Substitutions in a nanobody against an AMP-binding enzyme C-terminal domain

The target is an AMP-binding enzyme C-terminal domain-containing protein from Bacteroidota: MLDRISGLADSLIVNLEKKDGSDIMPLFVVIEDKAIFESISETIKQKLKEECSPRHVPDEIINVAEIPYTLSGKKMEVPVKKALMGLDVSKHMNRDASRNPHAMDVFVELAGKI

The starting nanobody, numbered sequentially along the chain rather than by an antibody scheme: QVQLVESGGGLVQAGGSLRLSCAASRRTGGIELMAWFRQAPGKEREFVAKIRAAGGATTYGDSVKGRFTISRDNAEYLVYLQMDSLKPEDTAVYYCAASLLPSTLNSPRIFDYWGQGTQVTVSS

This is the structural model for those sequences.
């Protein structure tokens, strides 16, 4: 769906249940040219609204350097969600668990900020 | 490490204008987003405006849209907030903030670097 947007190299959407009972759905994007972040963000929101529904539109979009992947090539959605919740994800931050273990660092740093 | 210094605060009559400045002490690279927040007594910090380093895109809080303008110097070490048509409810300490990540977020929590703040008081 999003992989057909020019300048968008990768993405990961997470549904995050906050302690106050509210939900937030951040979309993390990898963008080839940071200067077009705002235009790509608007294109993404419009495309999801048109092709899916308004409820699929992410609440926030955040540009990161890379999306974490397992050794088998799957996006590490659950570990990213745990990191954003402030839970320990150190077992997922090494070469025995991830193709790109350093990609988790930004999500650990973002805990409590979104 | 980024150090931010605000200036330009003061006392102004309602309907007046004021221009705030924020200077980064030294660019160490990686600043992607600069913003203004404000905090009135007894309230949480409120998003005012932000500007992207790359491309110069701007975003405004609903309460200031159309009255305030964020801009930056071509040297990218100075950010300004032009505040027009000021109202007593604009009275607050105004903070400059910076982040290393481009995002659509307007929460103060996404910003890692903060200035000390400058007081703006709008009399009725």
């Amino acid at each position: 769906m999003l992989d057909r947007i020019s300048g968008l190299a990768d993405s990961l959407i997470v549904n995050l249940e906050k302690k106050d009972g509210s939900d937030i759905m951040p979309l993390f994007v990898v963008i080839e040219d940071k200067a077009i972040f705002e235009s790509i963000s608007e294109t993404i929101k419009q495309k999801l609204k048109e092709e899916c529904s308004p409820r699929h539109v992410p609440d926030e979009i955040i540009n990161v350097a890379e999306i974490p992947y397992t050794l088998s090539g799957k996006k590490m959605e659950v570990p990213v969600k745990k990191a954003l919740m402030g839970l320990d994800v150190s077992k997922h931050m090494n070469r025995d668990a991830s193709r790109n273990p350093h990609a988790m660092d930004v999500f650990v740093e973002l805990a409590g900020k979104i | 490490q980024v150090q931010l210094v605000e200036s330009g605060g003061g006392l102004v009559q309602a309907g007046g204008s004021l221009r705030l400045s924020c200077a980064a002490s030294r660019r160490t690279g990686g600043i992607e987003l600069m913003a203004w927040f404000r905090q009135a007594p007894g309230k949480e910090r409120e998003f005012v405006a932000k500007i992207r380093a790359a491309g110069g895109a701007t975003t405004y809080g609903d309460s200031v849209k159309g009255r305030f303008t964020i801009s930056r110097d071509n040297a990218e070490y100075l950010v300004y907030l032009q505040m027009d048509s000021l109202k007593p409810e604009d009275t607050a300490v105004y903070y400059c903030a910076a982040s290393l990540l481009p995002s659509t977020l307007n929460s103060p929590r996404i910003f890692d670097y903060w200035g000390q703040g400058t007081q703006v008081t709008v009399s009725s």

However plausible they look, all the structures and binding effects here are computed predictions, not measurements.

1. The first candidate combines G55->K in CDR2 with S103->N in CDR3. Binder G55 only grazes target A35, while S103 rests against target I62. The thing to know about this pair is that it is predicted to weaken the interaction with the target. No reliable bound arrangement emerges. A lysine near target K34 could be repelled, and a polar amide is a poor partner for isoleucine, but the two effects cannot be separated.

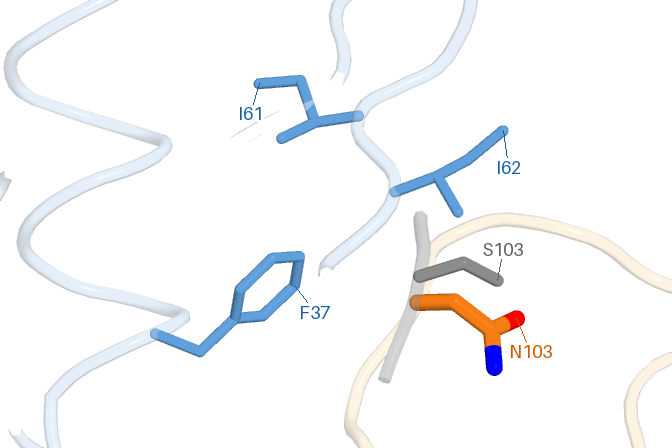
S103->N near target F37, I61 and I62, with the old side chain in gray, the new one in orange and target residues in blue. Dashes in these pictures mark polar contacts in a single prediction; the description keeps to bonds found in a majority of the models.

2. S103->W replaces the same small serine beside target I62. With tryptophan in place, the target is predicted to be engaged worse than by the parent sequence, still the starting nanobody. The model does not settle on a complex. The broad, rigid indole may be too large for a place where the loop runs close along a target strand.

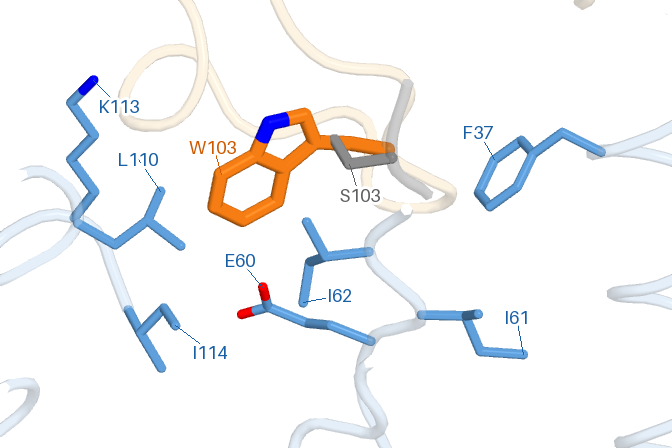
S103->W among target F37, E60, I61, I62, L110, K113 and I114.

3. R109->Y alters a CDR3 arginine that lies against target K113 and hydrogen-bonds to the backbone of target G112. Seemingly, this variant's predicted affinity is lower than that of the parent sequence. Its placement is uncertain, but tyrosine probably cannot reproduce the flexible reach and charged hydrogen-bond donors of arginine.

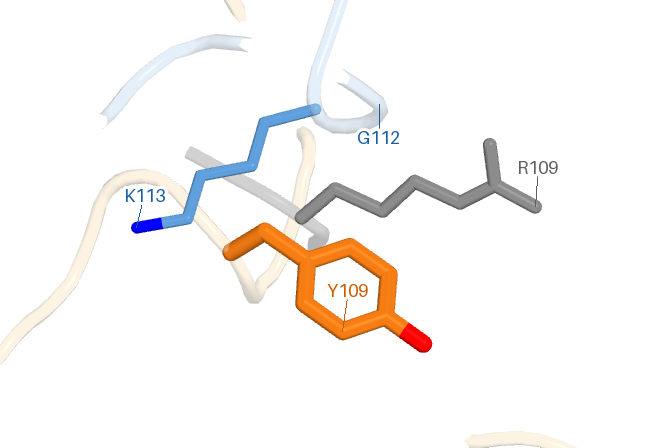
R109->Y beside target G112 and K113.

4. A57->E exchanges a CDR2 alanine whose methyl group touches target E38. The computed verdict is that binding worsens, and no dependable pose is found. Repulsion is a likely cause, since the substitution would put one carboxylate beside another, close to the salt bridge between binder R52 and target E38.

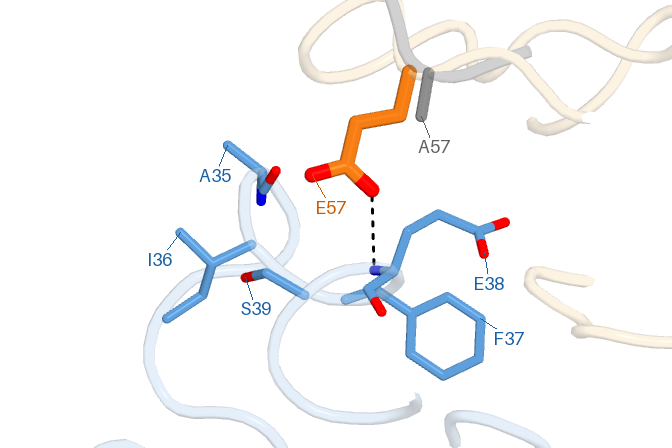
A57->E beside target A35, F37, E38 and S39.

5. R109->P returns to the arginine that meets target G112 and K113. Applied to the parent sequence, it is predicted to disfavor binding. The complex is left poorly defined. Proline gives up the hydrogen-bonding side chain and restricts the backbone, and either could unsettle CDR3.

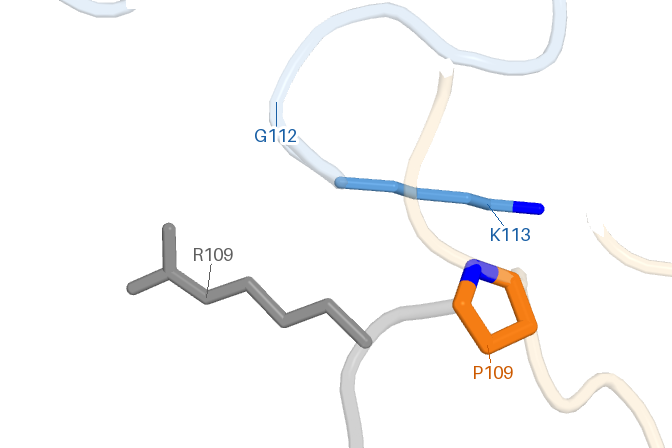
R109->P laid onto the parent's pose, with target G112 and K113.

6. S107->Y changes a CDR3 serine that makes only glancing contact with target K113. This substitution is expected to weaken the interaction. The variant has no trustworthy pose, so contacts offer no explanation, though a large ring might disturb the shape of the loop.

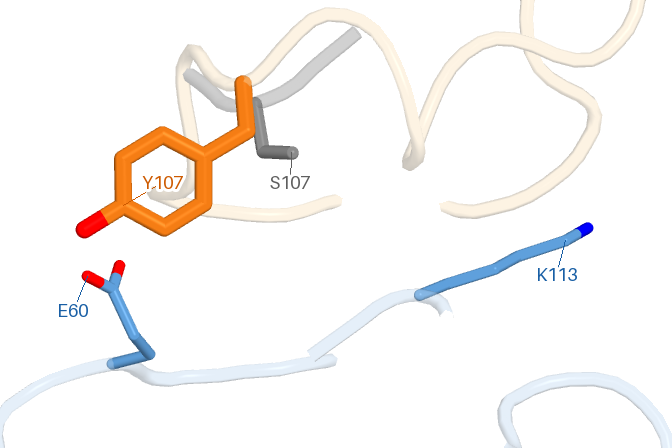
S107->Y near target E60 and K113.

7. R109->F and D112->F come together in CDR3. Binder R109 contacts target G112 and K113, and binder D112 forms a salt bridge with that same lysine. With both phenylalanines in place, the target is engaged worse in the prediction, and no convincing complex forms. Neither ring can supply the lost hydrogen bond or ion pair, although the cost of each substitution is unknown.

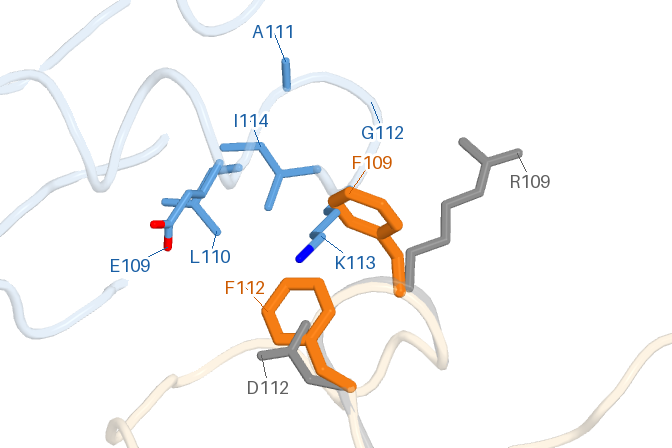
R109->F and D112->F laid onto the parent's pose, beside target residues E109 through I114.

8. T104->S is paired with S107->R. Binder T104 sits against target F37 and I61, hydrogen-bonds to E60, and bonds to the I61 backbone through both its main chain and its side chain. Binder S107 just brushes target K113. The variant's modelled affinity appears lower than the parent's, and its position on the target is unresolved. Serine lacks threonine's methyl group, and arginine adds positive charge near a lysine; either may be responsible.

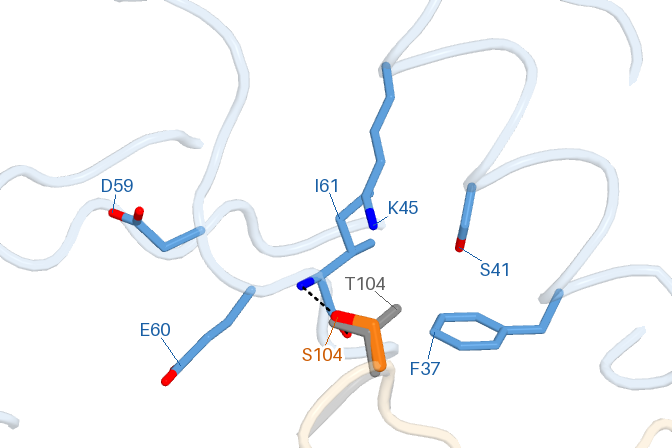
T104->S with target F37, S41, K45, D59, E60 and I61.

9. I110->Y replaces a CDR3 isoleucine that scarcely reaches target L110, K113 and I114. The predicted verdict is greatly improved binding. The tyrosine now packs against target L110, while binder L101 loses contact with target V106. The longer, flatter side chain plausibly covers nonpolar surface that isoleucine only skims. This candidate becomes the parent sequence.

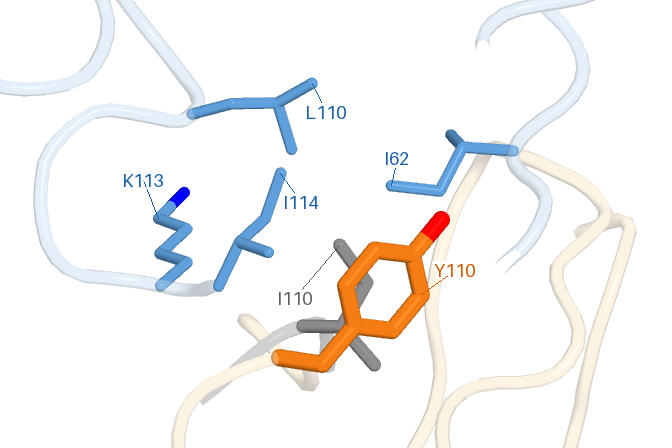
I110->Y with target I62, L110, K113 and I114.

10. L101->T and Y110->E change two CDR3 residues that both lean on target L110. Applied to the new parent sequence, they strongly disfavor binding in the model, and no credible pose remains. A shorter polar residue and a carboxylate would make poor cover for a leucine, which suggests that this patch needs nonpolar partners. The blame cannot be divided between them.

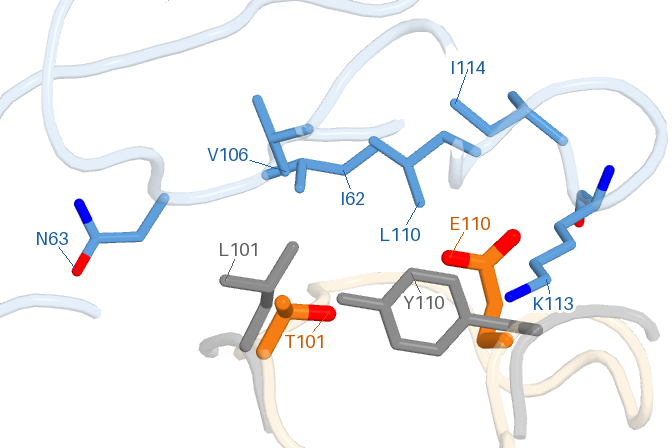
L101->T and Y110->E laid onto the parent's pose, with target I62, V106, L110, K113 and I114.

11. R109->W replaces the binder arginine, which in this parent lies along target K113. The substitution is predicted to weaken the interaction greatly, leaving the binding geometry undetermined. As with tyrosine and phenylalanine, an aromatic ring seems unable to stand in for a flexible, positively charged side chain here.

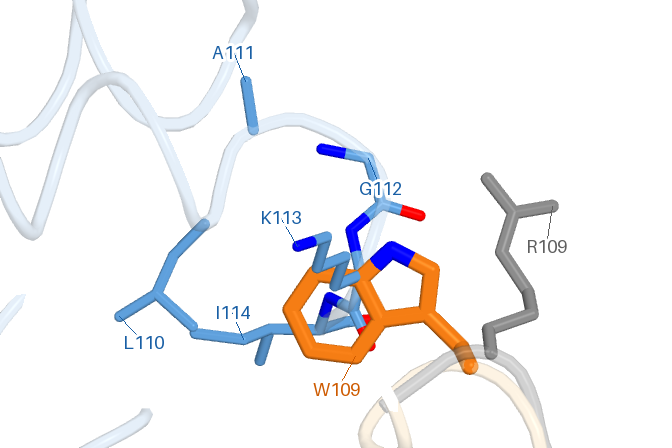
R109->W laid onto the parent's pose, beside target residues L110 through I114.

12. P102->L and S103->I alter neighbors in CDR3. Binder P102 contacts target F37 and N63 and shares a main-chain hydrogen bond with N63, while S103 touches target I62. With these in place, the target is predicted to be engaged far better than by the parent sequence. L102 keeps the proline's contacts and also reaches target K34, and I103 packs against I62. Elsewhere, binder R109 gains a salt bridge with target E60 and a hydrogen bond to the K113 backbone, and binder Y110 hydrogen-bonds to E60. Binder T104 gives up its bond to E60, and binder A54 leaves target K34 and A35. Better nonpolar packing and a resettled loop may both contribute, and neither substitution can be credited alone. Both are carried forward into the parent sequence.

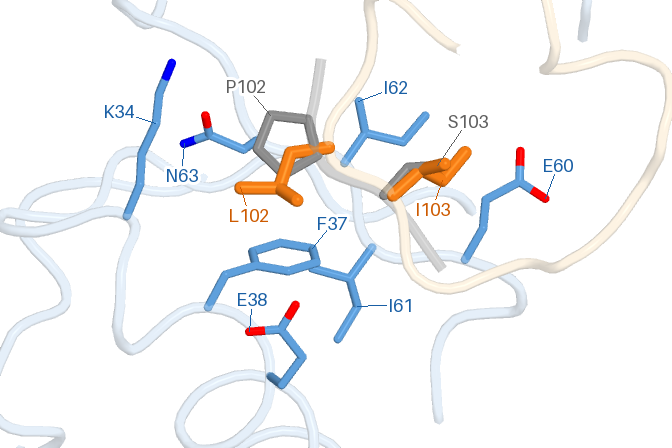
P102->L and S103->I with target K34, F37, E38 and E60 through N63.

13. A57->S accompanies R109->A. Binder A57 touches target E38, and binder R109 now pairs with target E60 and bonds to the K113 backbone. This variant's computed affinity seems lower than the parent's. S57 still meets E38, A109 merely rests on K113, and binder Y110 regains contact with target L110. Loss of the arginine's polar interactions is the likelier cause, consistent with the other substitutions at 109, though the serine is not tested alone.

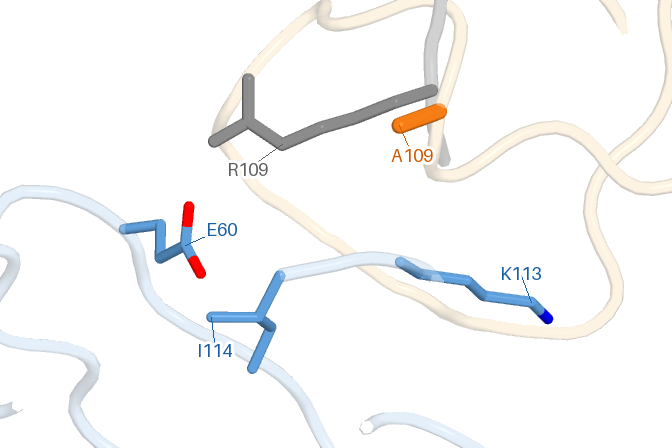
R109->A with target E60, K113 and I114.

14. I103->M exchanges the binder isoleucine lying against target I62. The modelled verdict is worsened binding. Methionine still touches I62, but binder R109 loses its salt bridge with target E60 and sits near the like charge of target K18. A compact, beta-branched residue may hold this stretch of loop in place better than a flexible one.

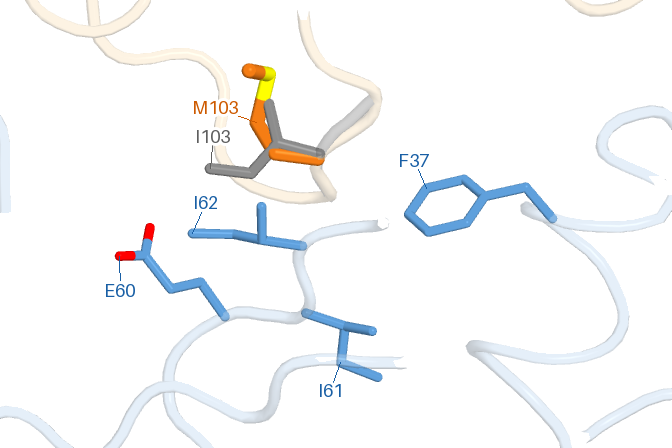
I103->M with target F37, E60, I61 and I62.

15. E32->D shortens a CDR1 glutamate that lies against target K34 and forms a salt bridge with it. Applied to the parent sequence, it is expected to disfavor binding. D32 makes no lasting contact with the target. The charge is the same, but with one methylene fewer it apparently falls short of the lysine.

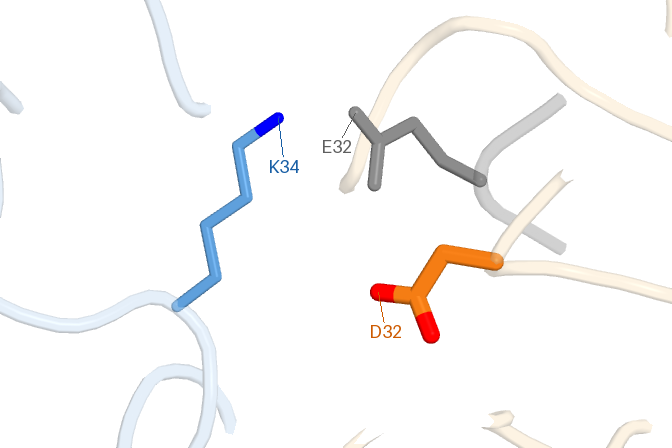
E32->D and target K34.

16. L105->S replaces a CDR3 leucine that rests on target E60. This substitution is predicted to strengthen the interaction. Serine also contacts E60, with no new hydrogen bond evident, so the contacts do not explain the gain. A small polar group may simply suit the surroundings of a carboxylate better than leucine does. The substitution is kept.

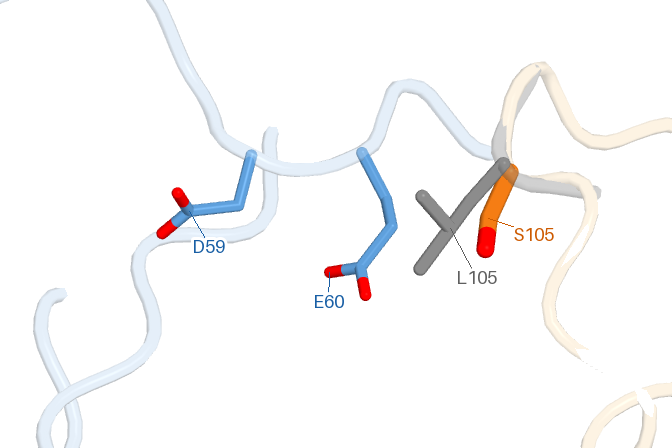
L105->S with target D59 and E60.

The best design overall carries P102->L, S103->I, L105->S and I110->Y, and is predicted to bind far better than the start, with a confidently modelled interface: QVQLVESGGGLVQAGGSLRLSCAASRRTGGIELMAWFRQAPGKEREFVAKIRAAGGATTYGDSVKGRFTISRDNAEYLVYLQMDSLKPEDTAVYYCAASLLLITSNSPRYFDYWGQGTQVTVSS

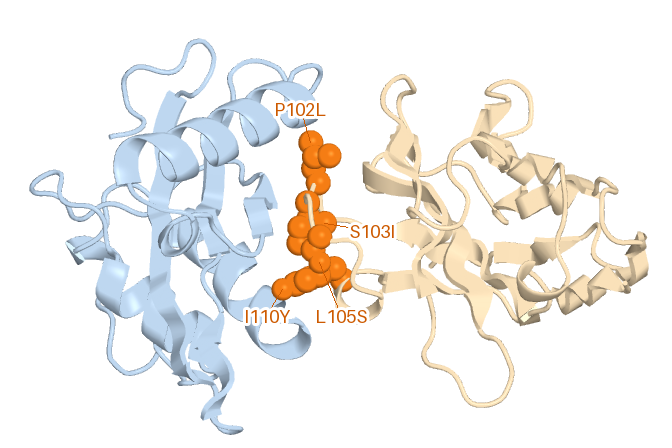
The final complex, with the target in pale blue, the binder in pale orange and the side chains that differ from the start as orange spheres.

The predictions favor a CDR3 that runs along the target's E60 to N63 strand, with main-chain hydrogen bonds from binder 102 to N63 and from binder 104 to I61. They favor medium-sized aliphatic residues around it: L101 on target L110, L102 on target K34 and F37, and I103 on target I62, with T104 retained against F37 and I61. Binder 105 does better as a small polar residue. Binder 110 suits tyrosine, which in the final model hydrogen-bonds to target E60 and packs against E60, K113 and I114.

The favored designs also keep complementary charges: binder E32 with target K34, R52 with target E38, R109 with target E60 despite nearby K18, and D112 with target K113. The predictions argue against replacing binder R109, shortening E32, placing an acid at 57, using tryptophan or methionine at 103, enlarging S107, or making 101 polar and 110 acidic together.